# Designing a minibinder against FlgN

The target is the flagellar protein FlgN from Hyphomicrobiales.

Target sequence: MVEQRIDSLRKREEEDHRSIIQVLEAIGACLDGERDMLADRRLSELQAYNTRKSRLLYELSRAINGNPGWRRIAGLRERLDDLNSKLRANARSLQAQAAAVRSVADLVINEIRDSEDDGTYSTASVAGRL

Starting minibinder: SEEQKEFEEAMKEYEEILAEEPESEEDKLKIQARGAIAEAKVLAKANPGFDKNFDPKKVLKDIVN

Predicted structure:
């Protein structure tokens, strides 16, 4: 009787830990999909990934709050560090793409300014710079 | 709990960043990058080895360089 209850509590704890790990893996898969989306420049999908990430983060909070032993999950720190690494890589990719967008805009602005500083607006003047 | 409150504060910051209205394509991408760093902070609240010196501004600057 007592031995069966102890076994039942151990199984429930293992199921709760598995639930937390499953949420972490879902977050990782979402970040991998976001990485691929950024590499393909499919930026119209940003909102969908943001919505899914928010949902998964709240699921993680609920799973942790319902499991007071969650800090004892084997490999938890390594899994969280891996997710953090994926997040930083995605942030790096986003910053690089933003910088590229800025660089194109700056080139256009500088071409306009160079034309105005010359005091001429003719195509021959621009061609003379080649 | 204190941990729960810290988690919810980090989640609020994350959601506020993503709700910002972008002014340009560049701004849209920068908002998303800040969102990624805020998400890292959310996950750091769950990490037993949380770095108390975590500074989102410094991390974001290091990523750009």
């Amino acid at each position: 009787m007592v031995e069966q209850r102890i076994d039942s509590l151990r199984k429930r704890e293992e199921e709760d830990h598995r639930s937390i790990i499953q949420v972490l893996e879902a977050i990782g898969a979402c970040l991998d999909g976001e990485r691929d989306m950024l590499a393909d420049r499919r930026l119209s999908e940003l909102q969908a990934y943001n919505t899914r990430k928010s949902r998964l983060l709240y699921e993680l909070s609920r799973a942790i709050n319902g499991n007071p032993g969650w800090r004892r999950i084997a490999g938890l720190r390594e899994r969280l560090d891996d997710l953090n690494s994926k997040l930083r890589a995605n942030a790096r990719s986003l910053q690089a793409q933003a910088a590229a967008v800025r660089s194109v805009a700056d080139l256009v602005i500088n071409e306009i300014r160079d034309s105005e500083d010359d005091g001429t607006y003719s195509t021959a003047s621009v061609a003379g710079r080649l | 709990s204190e941990e729960q409150k810290e988690f919810e504060e980090a989640m609020k910051e994350y959601e506020e960043i993503l709700a910002e209205e972008p002014e340009s394509e560049e701004d849209k991408l920068k908002i998303q990058a800040r969102g990624a760093i805020a998400e890292a902070k959310v996950l750091a609240k769950a990490n037993p080895g949380f770095d108390k010196n975590f500074d989102p501004k410094k991390v974001l600057k290091d990523i750009v360089n």

Every structure and binding effect described here is a computed prediction, and nothing has been measured.

## Helix 2 and its surroundings

What does E39M/A46L/I63V do to the starting binder? It is predicted to strengthen binding greatly and becomes the running best. In helix 2, M39 gives up glutamate's salt bridge to target K53 but still lies against K53, L57 and L87. Alanine at 46 only grazes target I64 and W70, whereas leucine rests against both and reaches target L60. In helix 3, V63 keeps target Q95 but lets go of A91 and R92. Better coverage of nonpolar surface probably helps, though no single mutation can take the credit.

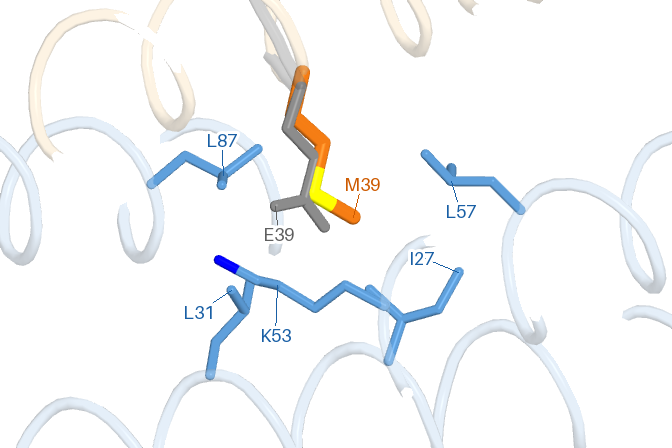
E39M beside target I27, L31, K53, L57 and L87, with the old side chain gray, the new one orange and target residues blue. Here and below, any dashes link polar atoms that lie close in one sampled model; some don't hold up in repeat predictions, and the text doesn't count them.

What about V42L, also in helix 2? Predicted binding is essentially unchanged, so the running best keeps valine. Leucine makes fuller contact with target L57, while binder M39 loses touch with target K53. Either nonpolar side chain seems adequate here.

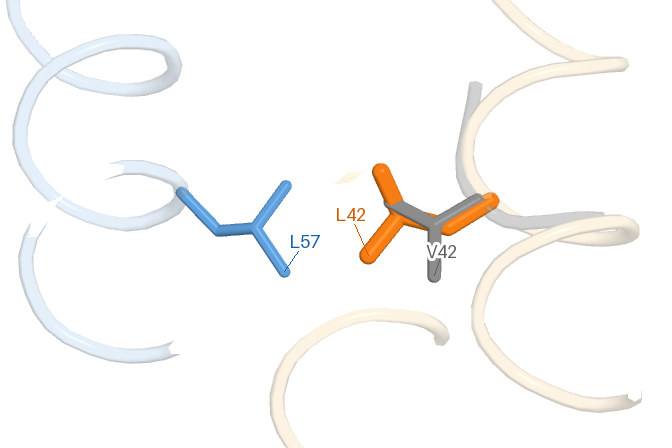
V42L beside target L57.

How does L29P fare, early in helix 2? This mutant is expected to hurt binding badly and is dropped. Binder L29 sits against target L43, Q97 and A98, but proline holds no lasting contact. Losing leucine's nonpolar reach is a likely cause, and proline may also disturb the helix.

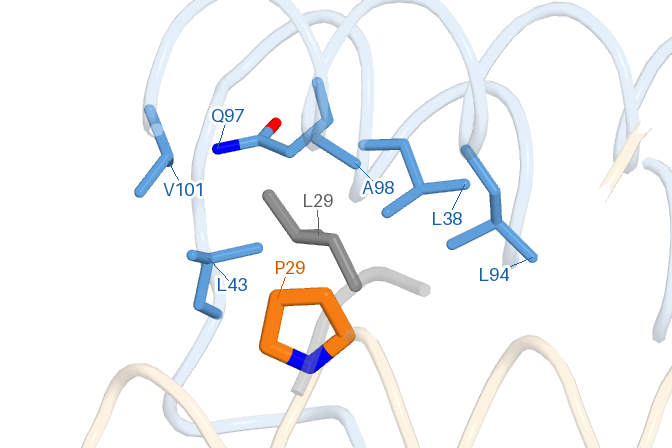
L29P among target L38, L43, L94, Q97, A98 and V101.

What happens with A33M/L43W/N47T? Binding is predicted to weaken sharply, and none of the three is kept. In the running best, A33 and L43 of helix 2 touch target L94 and L83 respectively, and N47 in the following loop touches target L80. The mutant cannot be placed reliably on the target, so its contacts are unknown. Tryptophan's bulk could be a problem, but the mutations cannot be judged separately.

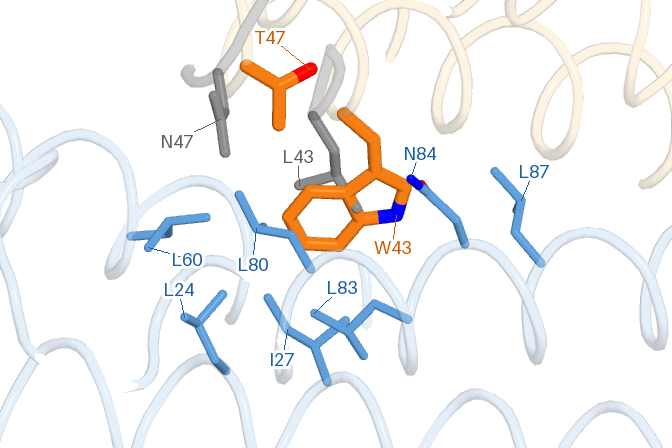
L43W and N47T near target L24, I27, L60, L80, L83, N84 and L87.

Back at position 29, what does L29N do? It is expected to hurt binding severely, and leucine stays. The model finds no trustworthy bound arrangement to replace the one in which leucine meets target L43, Q97 and A98. Asparagine is near leucine in size but polar, which suggests that this spot needs a hydrocarbon side chain.

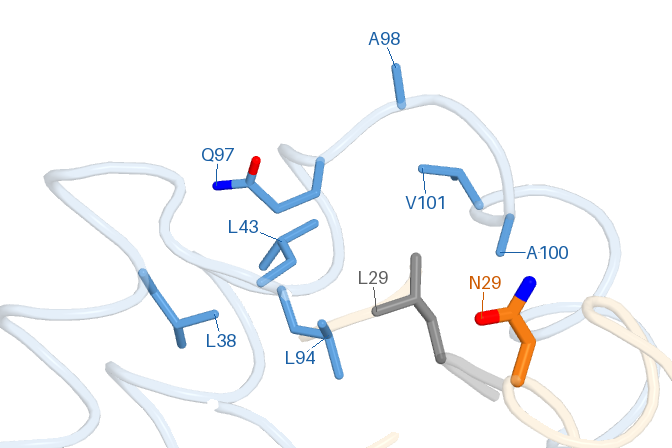
L29N near target L38, L43, L94, Q97, A98 and V101.

How does the middle of helix 2 respond to A36P? A large weakening is predicted, so alanine remains. Alanine only brushes target L87 and A91, while proline presses on both and on L94. Yet binder K28 loses target L46, and binder Q32 loses its hydrogen bond to target E34. Proline lacks the backbone hydrogen that a helix needs for bonding, so distortion probably outweighs the added contact.

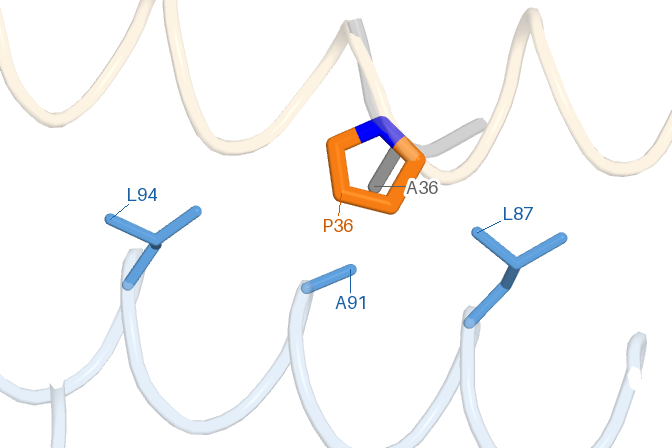
A36P beside target L87, A91 and L94.

What follows from M39E/N47Y/F50L? The mutant is predicted to weaken binding and is set aside. E39 regains its salt bridge to target K53. In the loop, Y47 touches target L80, as asparagine does. Binder F50 lies across target L80, D81 and N84, but the smaller leucine scarcely reaches L80. The salt bridge is not enough to offset the combined changes, though which one costs most is unresolved.

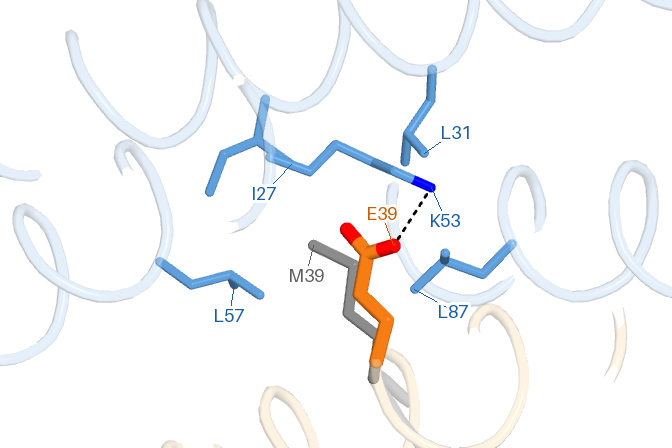
M39E among target I27, L31, K53, L57 and L87.

What is the effect of Q32K in helix 2? It is expected to hurt a great deal, and the running best stands. Glutamine hydrogen-bonds to target E34 and N50 while lying against target L46 and L94. Lysine keeps the N50 bond and both leucine contacts and forms a salt bridge with E34, but it brings its positive charge close to target K53. Repulsion, along with the cost of partly burying a charge, may explain why neutral glutamine fits better.

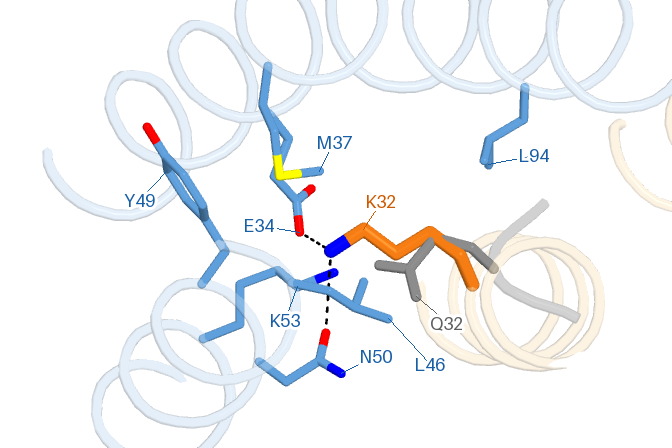
Q32K among target E34, L46, N50, K53 and L94.

And L29S, with a small polar side chain? Predicted binding is much weaker, and the mutant is discarded. Serine retains target A98 but not L43 or Q97, and the neighbouring binder K28 loses target L46. Proline, asparagine and serine all lack leucine's branched nonpolar tip, which appears to anchor this end of helix 2.

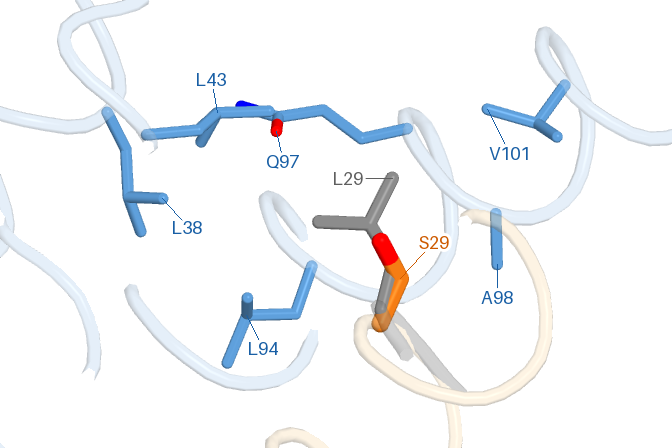
L29S among target L38, L43, L94, Q97, A98 and V101.

What does A33I change, one helical turn along? It is predicted to weaken binding and is not carried forward. Isoleucine keeps alanine's contact with target L94 and adds Q95, while binder E25 loses target L43 and V101. The contacts give no clear cause, though a side chain that branches close to the backbone generally suits a helix less well than alanine.

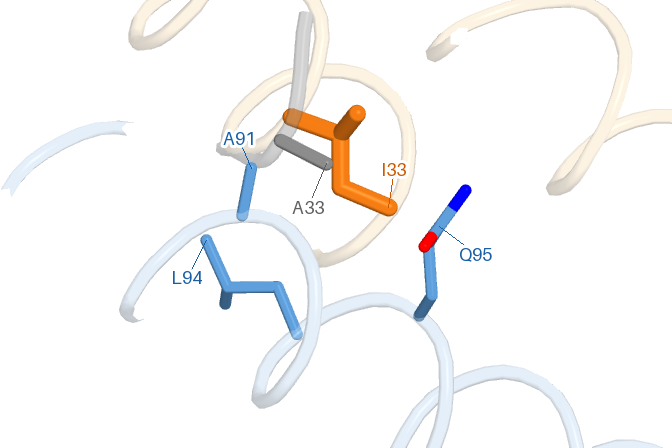
A33I beside target A91, L94 and Q95.

How does an aromatic ring fare there, in A33F? This mutation is expected to hurt heavily, so A33 stays. Despite its size, phenylalanine makes only glancing contact with target L94, and binder K28 comes away from target L46. This particular ring may sit awkwardly, although that does not establish a size limit.

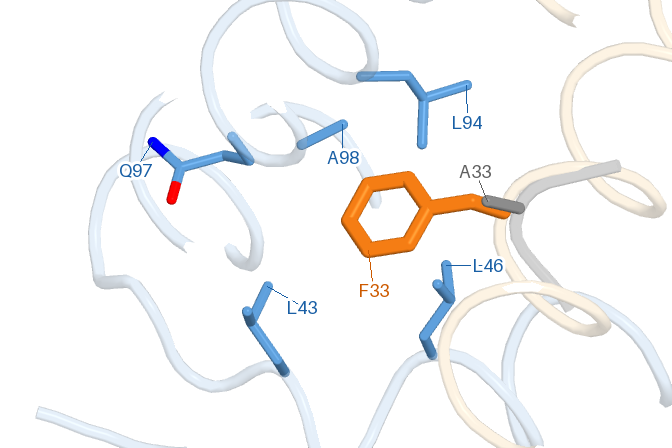
A33F near target L43, L46, L94, Q97 and A98, with the old binder laid onto the new pose.

## Helix 3 and the loop before it

What does V64I do at the end of helix 3? It makes no real difference to predicted binding, and valine is retained. Neither side chain stays in contact with the target, so the extra carbon presumably has nothing to work with.

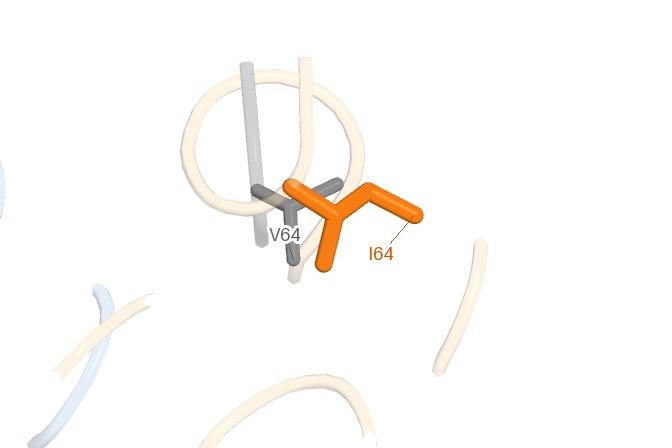
V64I, with the old binder laid onto the new pose and no target residue close enough to draw.

What comes of adding a hydroxyl in the loop, with F50Y? The mutation is predicted to strengthen binding, and this mutant becomes the running best. Phenylalanine touches target L80, D81 and N84, whereas tyrosine has no consistent partner in this model. Binder V59 and V63 pick up target R88 and R92 respectively, while binder F54 loses R88. These contacts do not readily explain the gain.

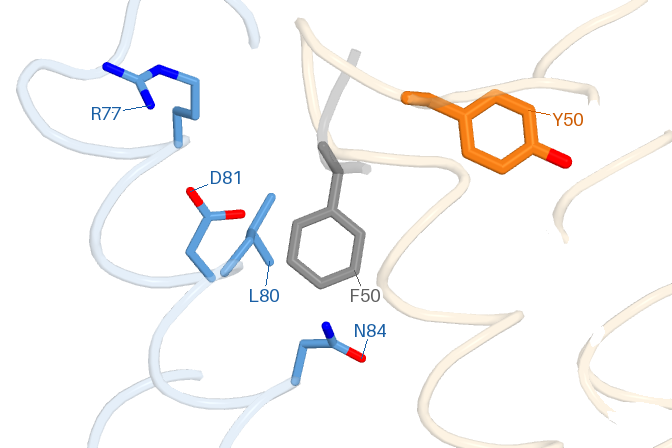
F50Y near target R77, L80, D81 and N84.

With Y50 in place, what does N47F do? It is expected to help, and it joins the running best. Asparagine touches target L80 and hydrogen-bonds to D81. Phenylalanine trades that bond for a place among target L24, L60, I64, W70, L76 and L80. Burying a ring in this hydrophobic pocket plausibly outweighs both the lost bond and the lost salt bridge between binder E3 and target R71. The earlier Y47 touches only L80, perhaps because its hydroxyl suits the pocket poorly, but that mutant differs at other positions too.

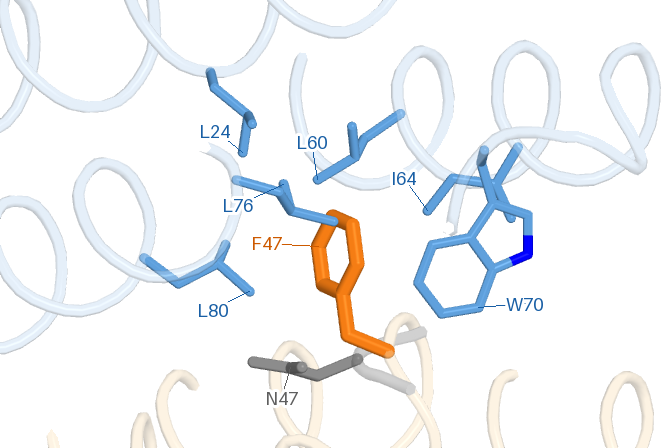
N47F among target L24, L60, I64, W70, L76 and L80, with the old binder laid onto the new pose.

How does V63N fare in helix 3? Binding is predicted to stay about level, and the running best keeps V63. Valine touches target A91 and makes a backbone hydrogen bond to target Q95, while asparagine only skims Q95. These contacts near the binder's tip seem to contribute little.

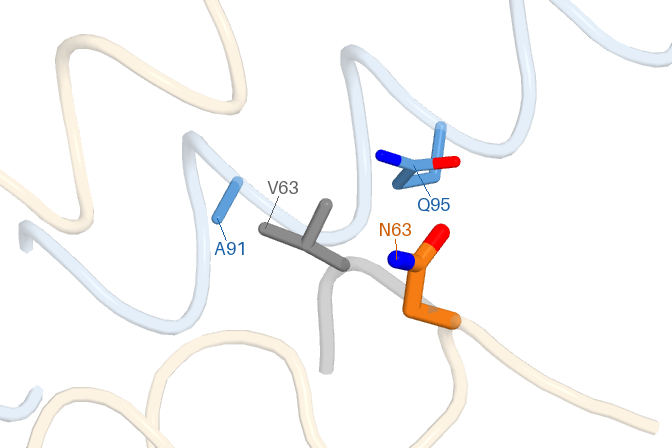
V63N beside target A91 and Q95.

What about its neighbour, with D62S? No appreciable change is expected, and aspartate stays. D62 forms salt bridges with target R88 and R92, both of which serine hardly reaches. Charge pairs at a surface often gain little over contact with water, which may be the case here.

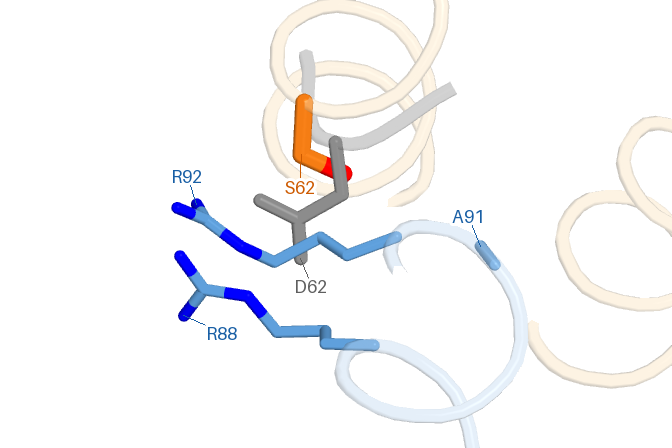
D62S beside target R88, A91 and R92.

## Helix 1 and the near end of helix 2

What is the result of Y14H/E15P/E26Q? The mutant is predicted to weaken binding greatly and is not adopted. In helix 1, Y14 rests on target L57, and E15 hydrogen-bonds to target S54 and Y58. Neither replacement holds a contact, and binder M11 also loses target S54 and L57. The binder shifts on the target, with Q26 in helix 2 meeting target A100 instead of A98 and R102. Proline may disrupt helix 1, but the blame cannot be assigned to one mutation.

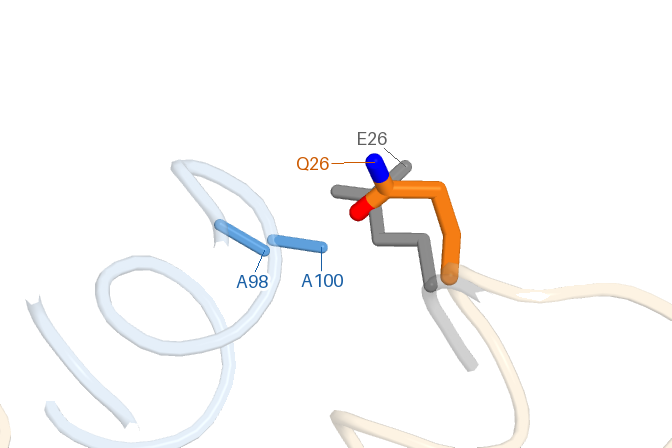
E26Q near target A98 and A100, with the old binder laid onto the new pose.

What does A33Y do in helix 2? Predicted binding is about the same, so the running best keeps alanine. Tyrosine preserves the contact with target L94 and adds A91. Its tolerance shows that bulk alone cannot explain the isoleucine and phenylalanine results. The hydroxyl may matter, or the loop mutations acquired since then, but the contacts do not settle it.

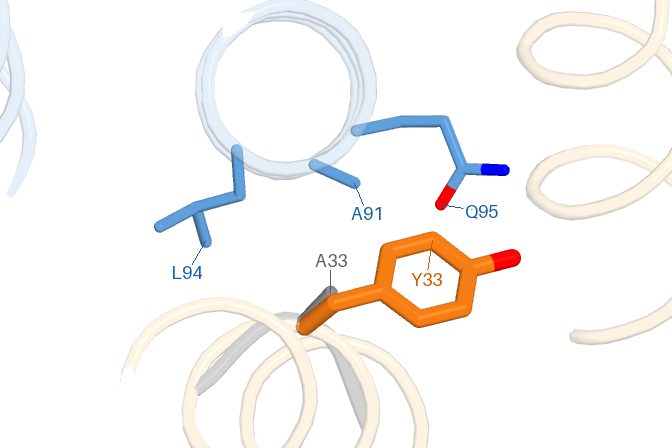
A33Y beside target A91, L94 and Q95, in close-up.

## What FlgN wants from a binder

The best design overall carries E39M/A46L/N47F/F50Y/I63V. It is predicted to bind much more strongly than the starting binder, with a confidently modelled interface.

Final sequence: SEEQKEFEEAMKEYEEILAEEPESEEDKLKIQARGAIAMAKVLAKLFPGYDKNFDPKKVLKDVVN

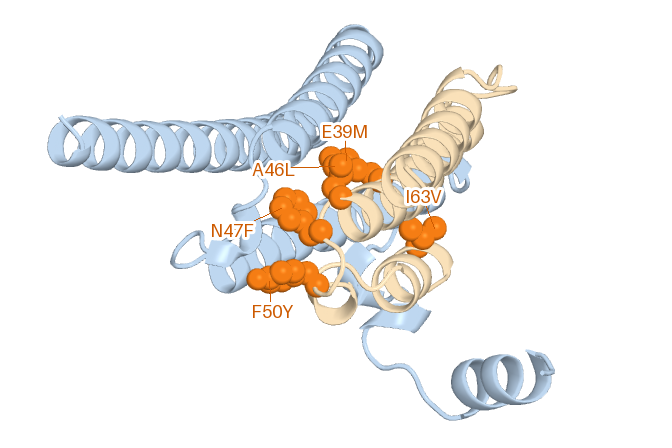
The whole final complex, with the target pale blue, the binder pale orange and side chains that differ from the start as orange spheres.

The predictions favor nonpolar side chains along helix 2 and the following loop. The best-supported choices are leucine at binder position 29, near target Q97 and A98, and phenylalanine at 47, in the pocket around target W70. Binder M39, against target L31, L57 and L87, and binder L46, against target L60 and I64, extend this surface, although their benefit appears only as part of a combination. Tyrosine is preferred at 50, and in the final model it lies against target W70, L76, R77 and L80.

Among polar contacts, the predictions favor neutral glutamine at binder position 32, bonding to target E34 and N50. Helix 1 contributes M11, Y14 and E15 around target S54, L57 and Y58, though none is tested alone. Binder positions 42, 62, 63 and 64 tolerate the single mutations tried, and alanine is a dependable choice at 33 and 36.

The predictions argue against proline in the contacting helices, short polar side chains at 29, lysine at 32, and isoleucine or phenylalanine at 33. In these models, filling the target's hydrophobic pocket counts for more than adding a salt bridge.